# Designing a minibinder for the CSON014215 protein

The target is the CSON014215 protein from Culicoides sonorensis.

Target sequence: MFLNKEARAEIVGPTVKYLTPGSTLKLICRVLQSTEKTAYIFWYHNNRMINYDMDRGINVSTEADFHNSELTILHANKEHSGNYTCVPQNSQPASTIVHIFKEVIFSESIQLLSKQVIAENVK

Starting binder: SEKKKKKFRKNLPKITDQILKKIYPVLKKYAKKNGYSIKRLDKFFKKAKKKYPKFFKKAKTEDELIDLNENFYLYTVFLMRNQ

In silico complex, binder last:
């Protein structure tokens, strides 16, 4: 039996993420270098599987080929802080720590200036 | 919308550079309001600028880049508050 030790999950972005309360938490998991069929991608928050927690405001959307999965939480709060782990079938998992903390006054300015610069360069 | 996606991918290094130049004044305003020295800000801004380029160049969508920019800002704020 030959296992592909290079098959792994990757969560897009830094391994520690920072948000303010009320922001949308979005995590994207990509499956890299898989040579075996992937039939599922599970998400965990602090050791609790959250794939089926729509009633808690947690949306998991996984592509039909199981190479990408997107976790979305609208209006995230401090209870959504913690460890998030993406676990695809037959691949090494990936984790990200999320810190949601109140920042006074300026984070919305970052979103606005980002949108303005992007718009100026993609019109 | 495919024209915009193609331009986004083509211009990503330029967009990223422009955004970082605009984030610094916002961080200066934060530092001034909260009593942090410019030396302290520059220390942690440099640290963030060393950590983040690998993430910026991998951004595939506009929304991913917007989230990374906010995360960069908040990371720098977090360092100034907790280091």
């Amino acid at each position: 039996m030959f296992l592909n030790k290079e098959a792994r999950a990757e969560i897009v972005g830094p391994t520690v993420k920072y948000l303010t309360p009320g922001s949308t938490l979005k995590l994207i998991c990509r499956v890299l270098q898989s040579t075996e069929k992937t039939a599922y991608i599970f998400w965990y928050h602090n050791n609790r599987m959250i794939n089926y927690d729509m009633d808690r405001g947690i949306n998991v959307s996984t592509e039909a080929d199981f190479h990408n999965s997107e976790l979305t939480i609208l209006h995230a709060n401090k209870e959504h802080s913690g460890n998030y782990t993406c676990v695809p079938q037959n691949s090494q998992p990936a984790s990200t720590i999320v810190h949601i903390f109140k920042e006074v006054i300026f984070s919305e300015s970052i979103q606005l200036l980002s949108k303005q610069v992007i718009a100026e360069n993609v019109k | 919308s495919e024209k915009k996606k193609k331009k986004f991918r083509k211009n990503l290094p330029k967009i990223t550079d422009q955004i970082l130049k605009k984030i610094y004044p916002v961080l200066k305003k934060y530092a001034k309001k909260n009593g942090y020295s410019i030396k302290r800000l520059d220390k942690f801004f440099k640290k963030a600028k060393k950590k983040y380029p690998k993430f910026f160049k991998k951004a595939k969508t506009e929304d991913e880049l917007i989230d990374l920019n906010e995360n960069f800002y908040l990371y720098t704020v977090f360092l100034m508050r907790n280091q």

Every structure and outcome here comes from computer prediction, not from an assay.

## Contacts along the binder's helices

Q: In trial 1, how would binding shift if the binder took on lysine 58 to isoleucine, tyrosine 73 to leucine and leucine 74 to methionine?

A: It would likely weaken. The variant has no reliable pose, but the replacements remove Lys58's salt bridge to target Glu10 and Tyr73's hydrogen bond to target Glu103, neither of which a hydrocarbon side chain can make. They also alter Leu74, which rests against target Tyr18 and Phe101.

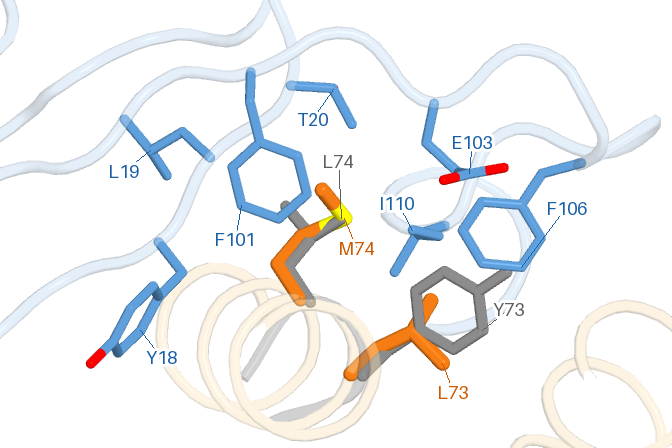
Leucine 74 to methionine and tyrosine 73 to leucine near target Tyr18, Phe101 and Glu103, with old side chains gray, new ones orange and target residues blue. Here and below, any dashes link polar atoms that lie close in one sampled model; the description keeps to bonds found in a majority of the models.

Q: Does trial 2, asparagine 11 to phenylalanine, isoleucine 15 to serine and isoleucine 19 to arginine, give a stronger predicted binder?

A: No, a far weaker one, without a dependable pose. Asn11 originally hydrogen-bonds to target Asn121's backbone, while the isoleucines cover target Val117 and Ile118. Polar replacements plausibly suit that greasy helical face poorly.

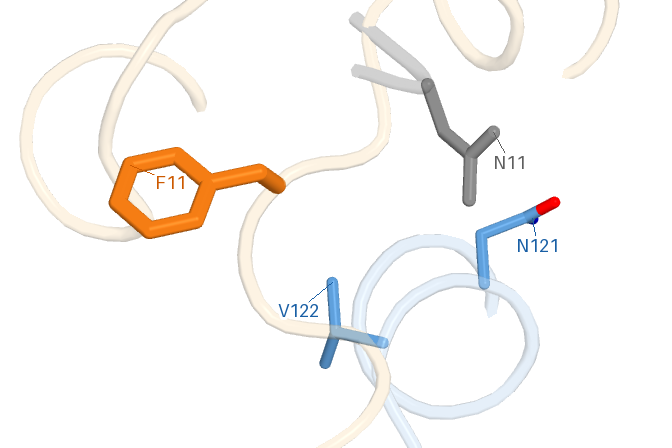
Asparagine 11 to phenylalanine beside target Asn121 and Val122, with the variant laid onto the earlier pose.

Q: Is trial 3, phenylalanine 55 to tyrosine, predicted to strengthen or weaken binding?

A: To strengthen it, so this becomes the parent sequence. Both rings lie against target Gly13 and Pro14. The added hydroxyl may suit the exposed backbone nearby, though no new hydrogen bond appears here.

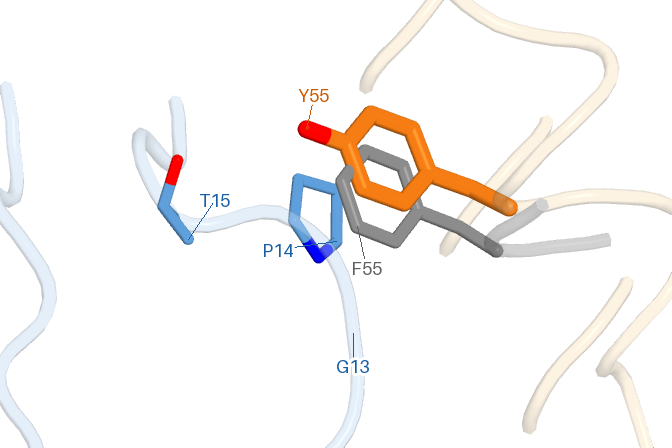
Phenylalanine 55 to tyrosine beside target Gly13, Pro14 and Thr15.

Q: How does predicted binding shift, if at all, in trial 4, lysine 21 to serine?

A: It stays about level, and the parent sequence is retained. Neither side chain in this first-helix position has a lasting contact with the target.

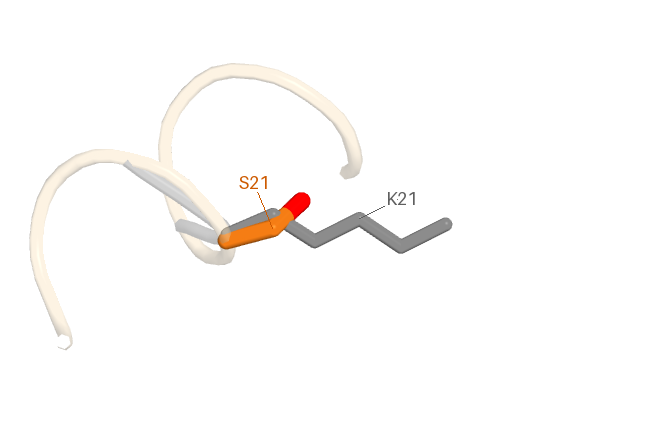
Lysine 21 to serine, with no target residue close enough to draw.

## Around the target's Tyr18 and Phe101

Q: Does trial 5, leucine 74 to phenylalanine and phenylalanine 78 to methionine, impair predicted binding?

A: Yes. Both third-helix positions still touch target Tyr18 and Phe101, but position 74 loses target Leu19 and Val104 while gaining Ser107, and binder Val77 leaves Phe101. The patch seems to need a particular shape as well as hydrophobicity.

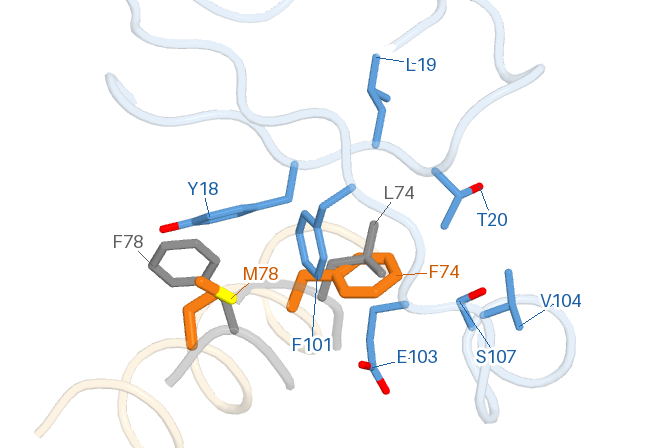
Leucine 74 to phenylalanine and phenylalanine 78 to methionine around target Tyr18 and Phe101.

Q: What would glutamate 62 to tryptophan and leucine 74 to arginine do to binding in trial 6?

A: They would likely weaken it. Trp62 adds contact with target Val122, but binder Phe8 loses it. Arg74 hydrogen-bonds to target Ser107 yet gives up Phe101 and Val104, suggesting that a charge fits this hydrophobic patch poorly.

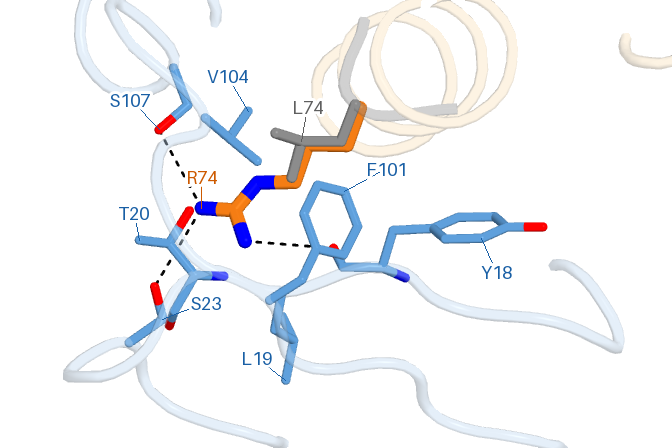
Leucine 74 to arginine among target Tyr18, Leu19, Phe101 and Ser107.

Q: Is trial 7, lysine 29 to tyrosine, tyrosine 55 to phenylalanine and tyrosine 75 to aspartate, predicted to outdo the parent sequence?

A: No, it is far weaker, and its pose is uncertain. It undoes trial 3's gain, alters a contact with target Phe106, and puts a short acid where a ring met target Tyr18. Each could contribute.

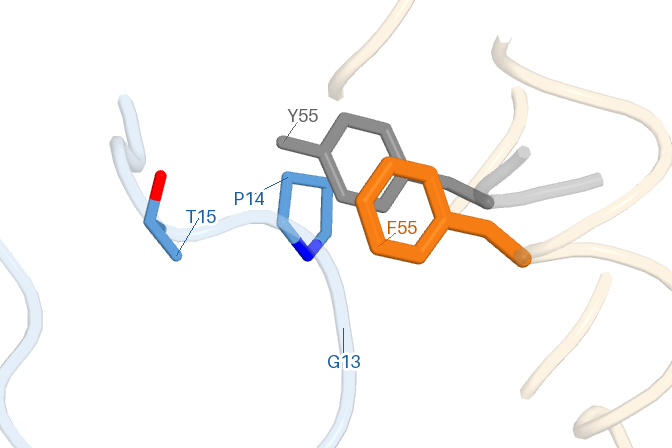
Tyrosine 55 to phenylalanine near target Gly13, Pro14 and Thr15.

Q: Should trial 8, asparagine 71 to glutamine, strengthen or weaken predicted binding?

A: Neither, so the parent sequence stays. The longer amide loses its packing against target Tyr18 but keeps the hydrogen bond to that residue's backbone, which may matter more.

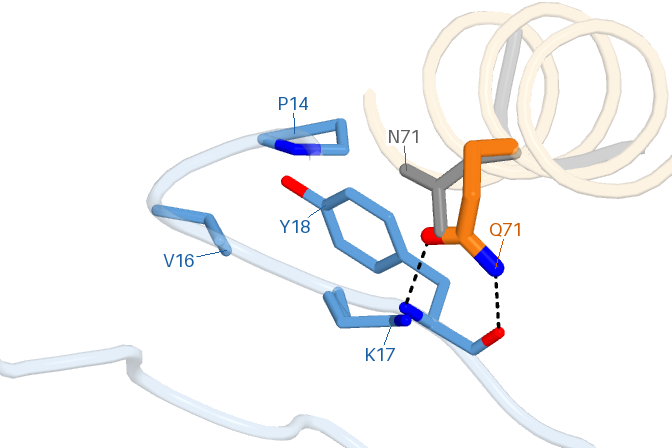
Asparagine 71 to glutamine beside target Val16, Lys17 and Tyr18.

## The target's helix and flanking loops

Q: Which way does predicted binding move in trial 9, with isoleucine 23 to arginine, leucine 65 to lysine and arginine 81 to glutamate?

A: Downward. Glu81 gains hydrogen bonds to the target backbone from Val104 to Phe106. However, Arg23 trades target Ile110 for Leu113, and Lys65 leaves target Ile118. Losing hydrophobic cover on that helix may outweigh the new bonds.

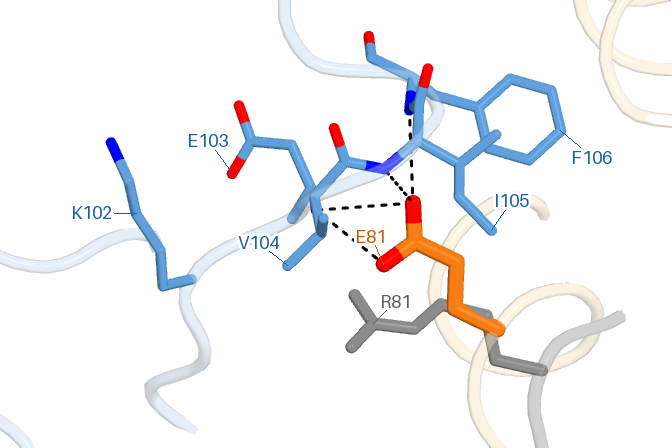
Arginine 81 to glutamate along target Lys102 to Phe106, with the old binder laid onto the new pose.

Q: Does trial 10, tyrosine 55 to leucine, lysine 60 to glutamine and asparagine 71 to glutamine, impair modelled binding?

A: Yes. Leu55 touches target Pro14 but no longer Gly13. Gln71 is neutral alone, and binder position 60 has no stable contact before or after, making the missing ring the likeliest cause.

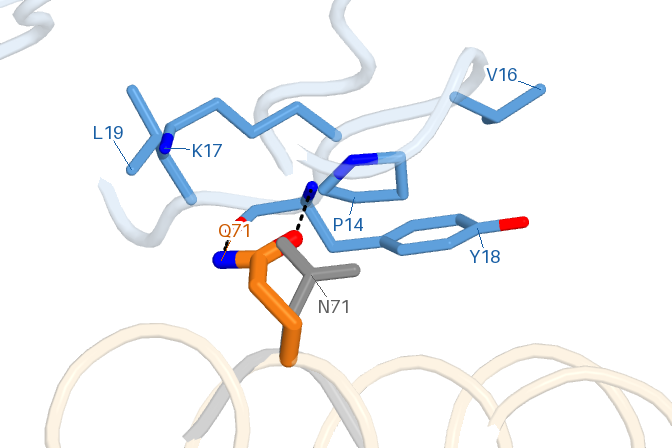
Asparagine 71 to glutamine near target Pro14, Lys17 and Tyr18.

Q: In trial 11, how would binding respond to glutamine 18 to asparagine, tyrosine 52 to methionine and tyrosine 75 to tryptophan?

A: It would probably weaken. The shorter Asn18 still bonds to target Asn121 but misses Val117, and Met52 loses target Pro14. Trp75 keeps contact with target Tyr18. Rings often stack well on proline, so losing Tyr52 may matter.

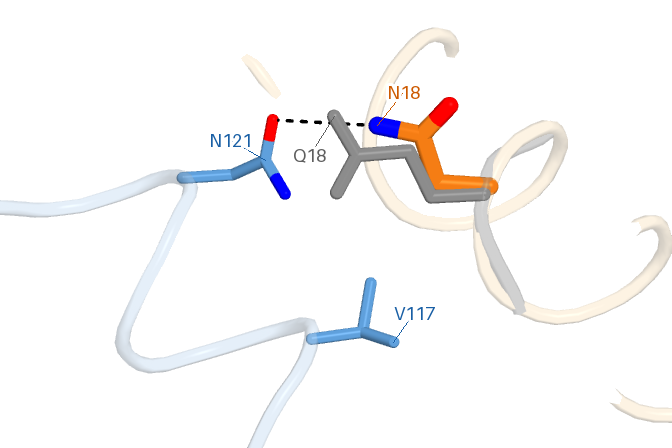
Glutamine 18 to asparagine beside target Val117 and Asn121.

Q: Is the trial 12 variant, phenylalanine 8 to tryptophan, asparagine 11 to tyrosine and tyrosine 55 to serine, a stronger predicted binder?

A: No, weaker. Trp8 moves from target Val122 to Ile118, Tyr11 loses the backbone bond to target Asn121, and Ser55 only grazes target Pro14. A hydroxyl without its ring seems insufficient, though the effects cannot be separated.

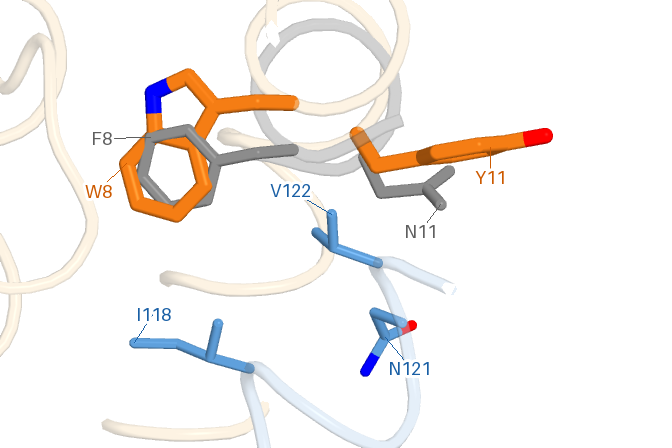
Phenylalanine 8 to tryptophan and asparagine 11 to tyrosine near target Ile118, Asn121 and Val122.

Q: Is trial 13, lysine 22 to leucine and asparagine 71 to valine, predicted to strengthen or weaken binding?

A: To weaken it greatly, leaving no trustworthy pose. Valine's side chain cannot supply the hydrogen bond to target Tyr18's backbone that both amides make. Replacing Lys22, which lies across target Leu113 and Val117, may also contribute.

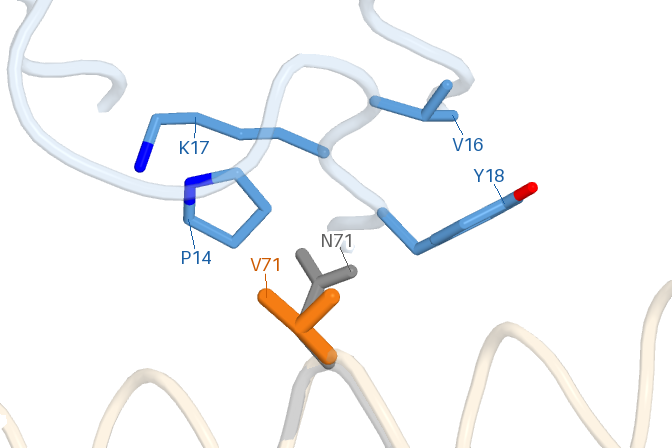
Asparagine 71 to valine beside target Val16, Lys17 and Tyr18.

## From the target's Glu103 to Val122

Q: How does predicted binding shift in trial 14, with isoleucine 19 to alanine and asparagine 34 to lysine?

A: Sharply upward, and both replacements enter the parent sequence. Lys34 forms a salt bridge with target Glu103 where asparagine had no steady partner, and binder Tyr30 also bonds to Glu103. Ala19 only brushes target Val117, which binder Ile15 now reaches. Charge pairing and a closer helix fit are both plausible causes.

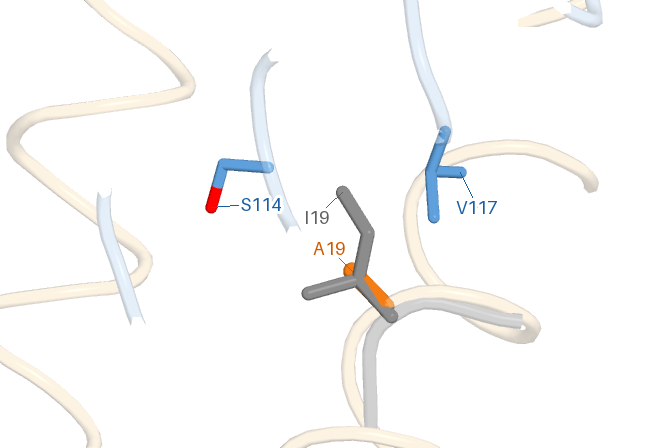
Isoleucine 19 to alanine opposite target Ser114 and Val117.

Q: Does trial 15, isoleucine 15 to proline, lysine 29 to histidine and tyrosine 73 to methionine, impair predicted binding?

A: Yes, severely. Pro15 loses target Val117, Ile118 and Asn121, and may distort the first helix. His29 leaves target Phe106, and Met73 cannot keep tyrosine's hydrogen bond to that residue's backbone.

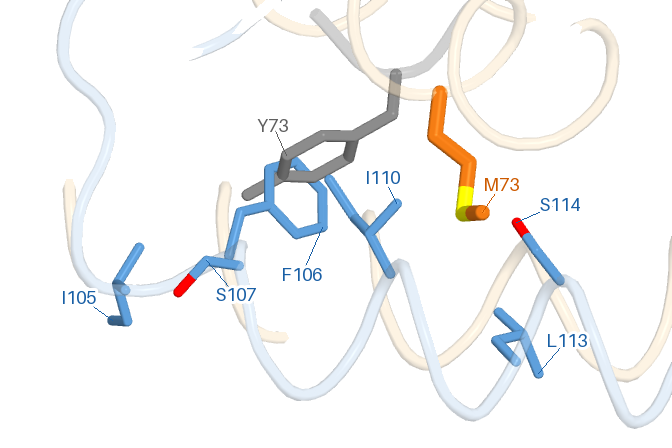
Tyrosine 73 to methionine near target Phe106, Ile110 and Leu113.

Q: What would isoleucine 23 to phenylalanine, lysine 29 to leucine and glutamate 70 to aspartate do to binding in trial 16?

A: They would likely weaken it. Phe23 adds target Leu113 and Leu29 keeps target Phe106, but the shorter Asp70 bonds only to target Gln111, losing Ser107. Binder Tyr55 also loses a hydrogen bond that it makes to target Thr15 in the parent sequence. These polar losses may be responsible.

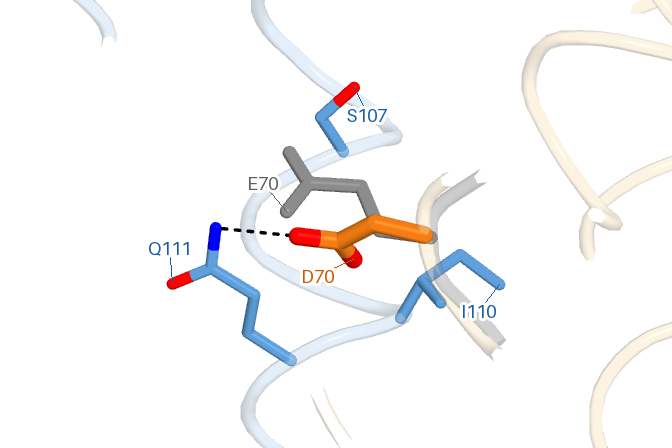
Glutamate 70 to aspartate near target Ser107, Ile110 and Gln111.

Q: Does trial 17, lysine 4 to arginine, tyrosine 75 to phenylalanine and arginine 81 to glutamine, give a stronger predicted binder?

A: Yes, and all three are kept. Arg4 rests against target Val122, which lysine only skims, and Phe75 preserves contact with target Tyr18. Gln81 keeps target Phe101 but gives up arginine's bonds to Lys102 and Glu103. These mixed changes do not clearly explain the gain.

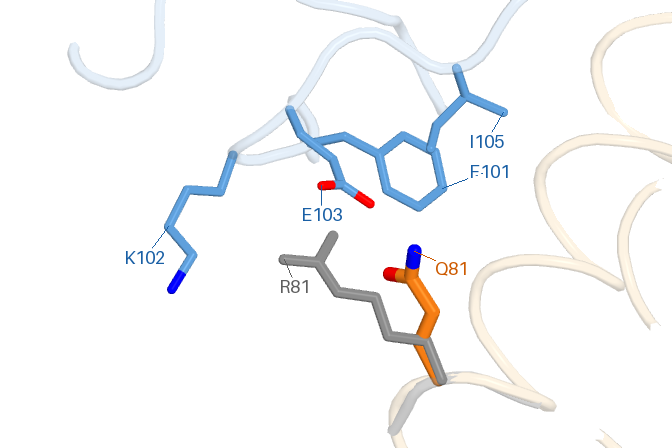
Arginine 81 to glutamine near target Phe101, Lys102 and Glu103.

## What the target wants from a binder

The best design combines the replacements from trials 3, 14 and 17, and is predicted to bind far better than the start.

Final binder: SEKRKKKFRKNLPKITDQALKKIYPVLKKYAKKKGYSIKRLDKFFKKAKKKYPKYFKKAKTEDELIDLNENFYLFTVFLMQNQ

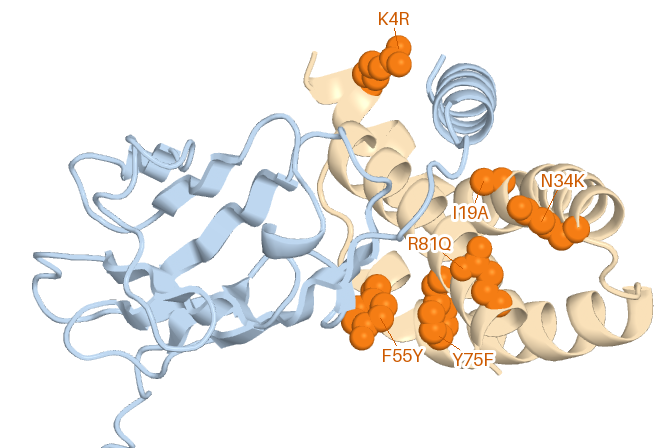
The final complex, with the target pale blue, the binder pale orange and side chains that differ from the start as orange spheres.

The predictions favor hydrophobic cover for the target helix from Ile110 to Val122, supplied by binder Phe8, Ile15, Ile23, Leu65 and Ile66. Target Tyr18 and Phe101 suit leucine at binder position 74 and rings at 75 and 78. Target Pro14 suits rings at binder positions 52 and 55, with tyrosine at 55 also able to bond to Thr15.

The favored polar contacts are binder amides at 11 and 71 for the target backbone, and Glu70 for target Ser107 and Gln111. Binder Lys34, which pairs with target Glu103, is favored together with a small Ala19.

The predictions argue against new charges on the hydrophobic patches, proline within the first helix, and removing those rings or amides. Most of these preferences come from combined replacements, so each one alone remains an inference.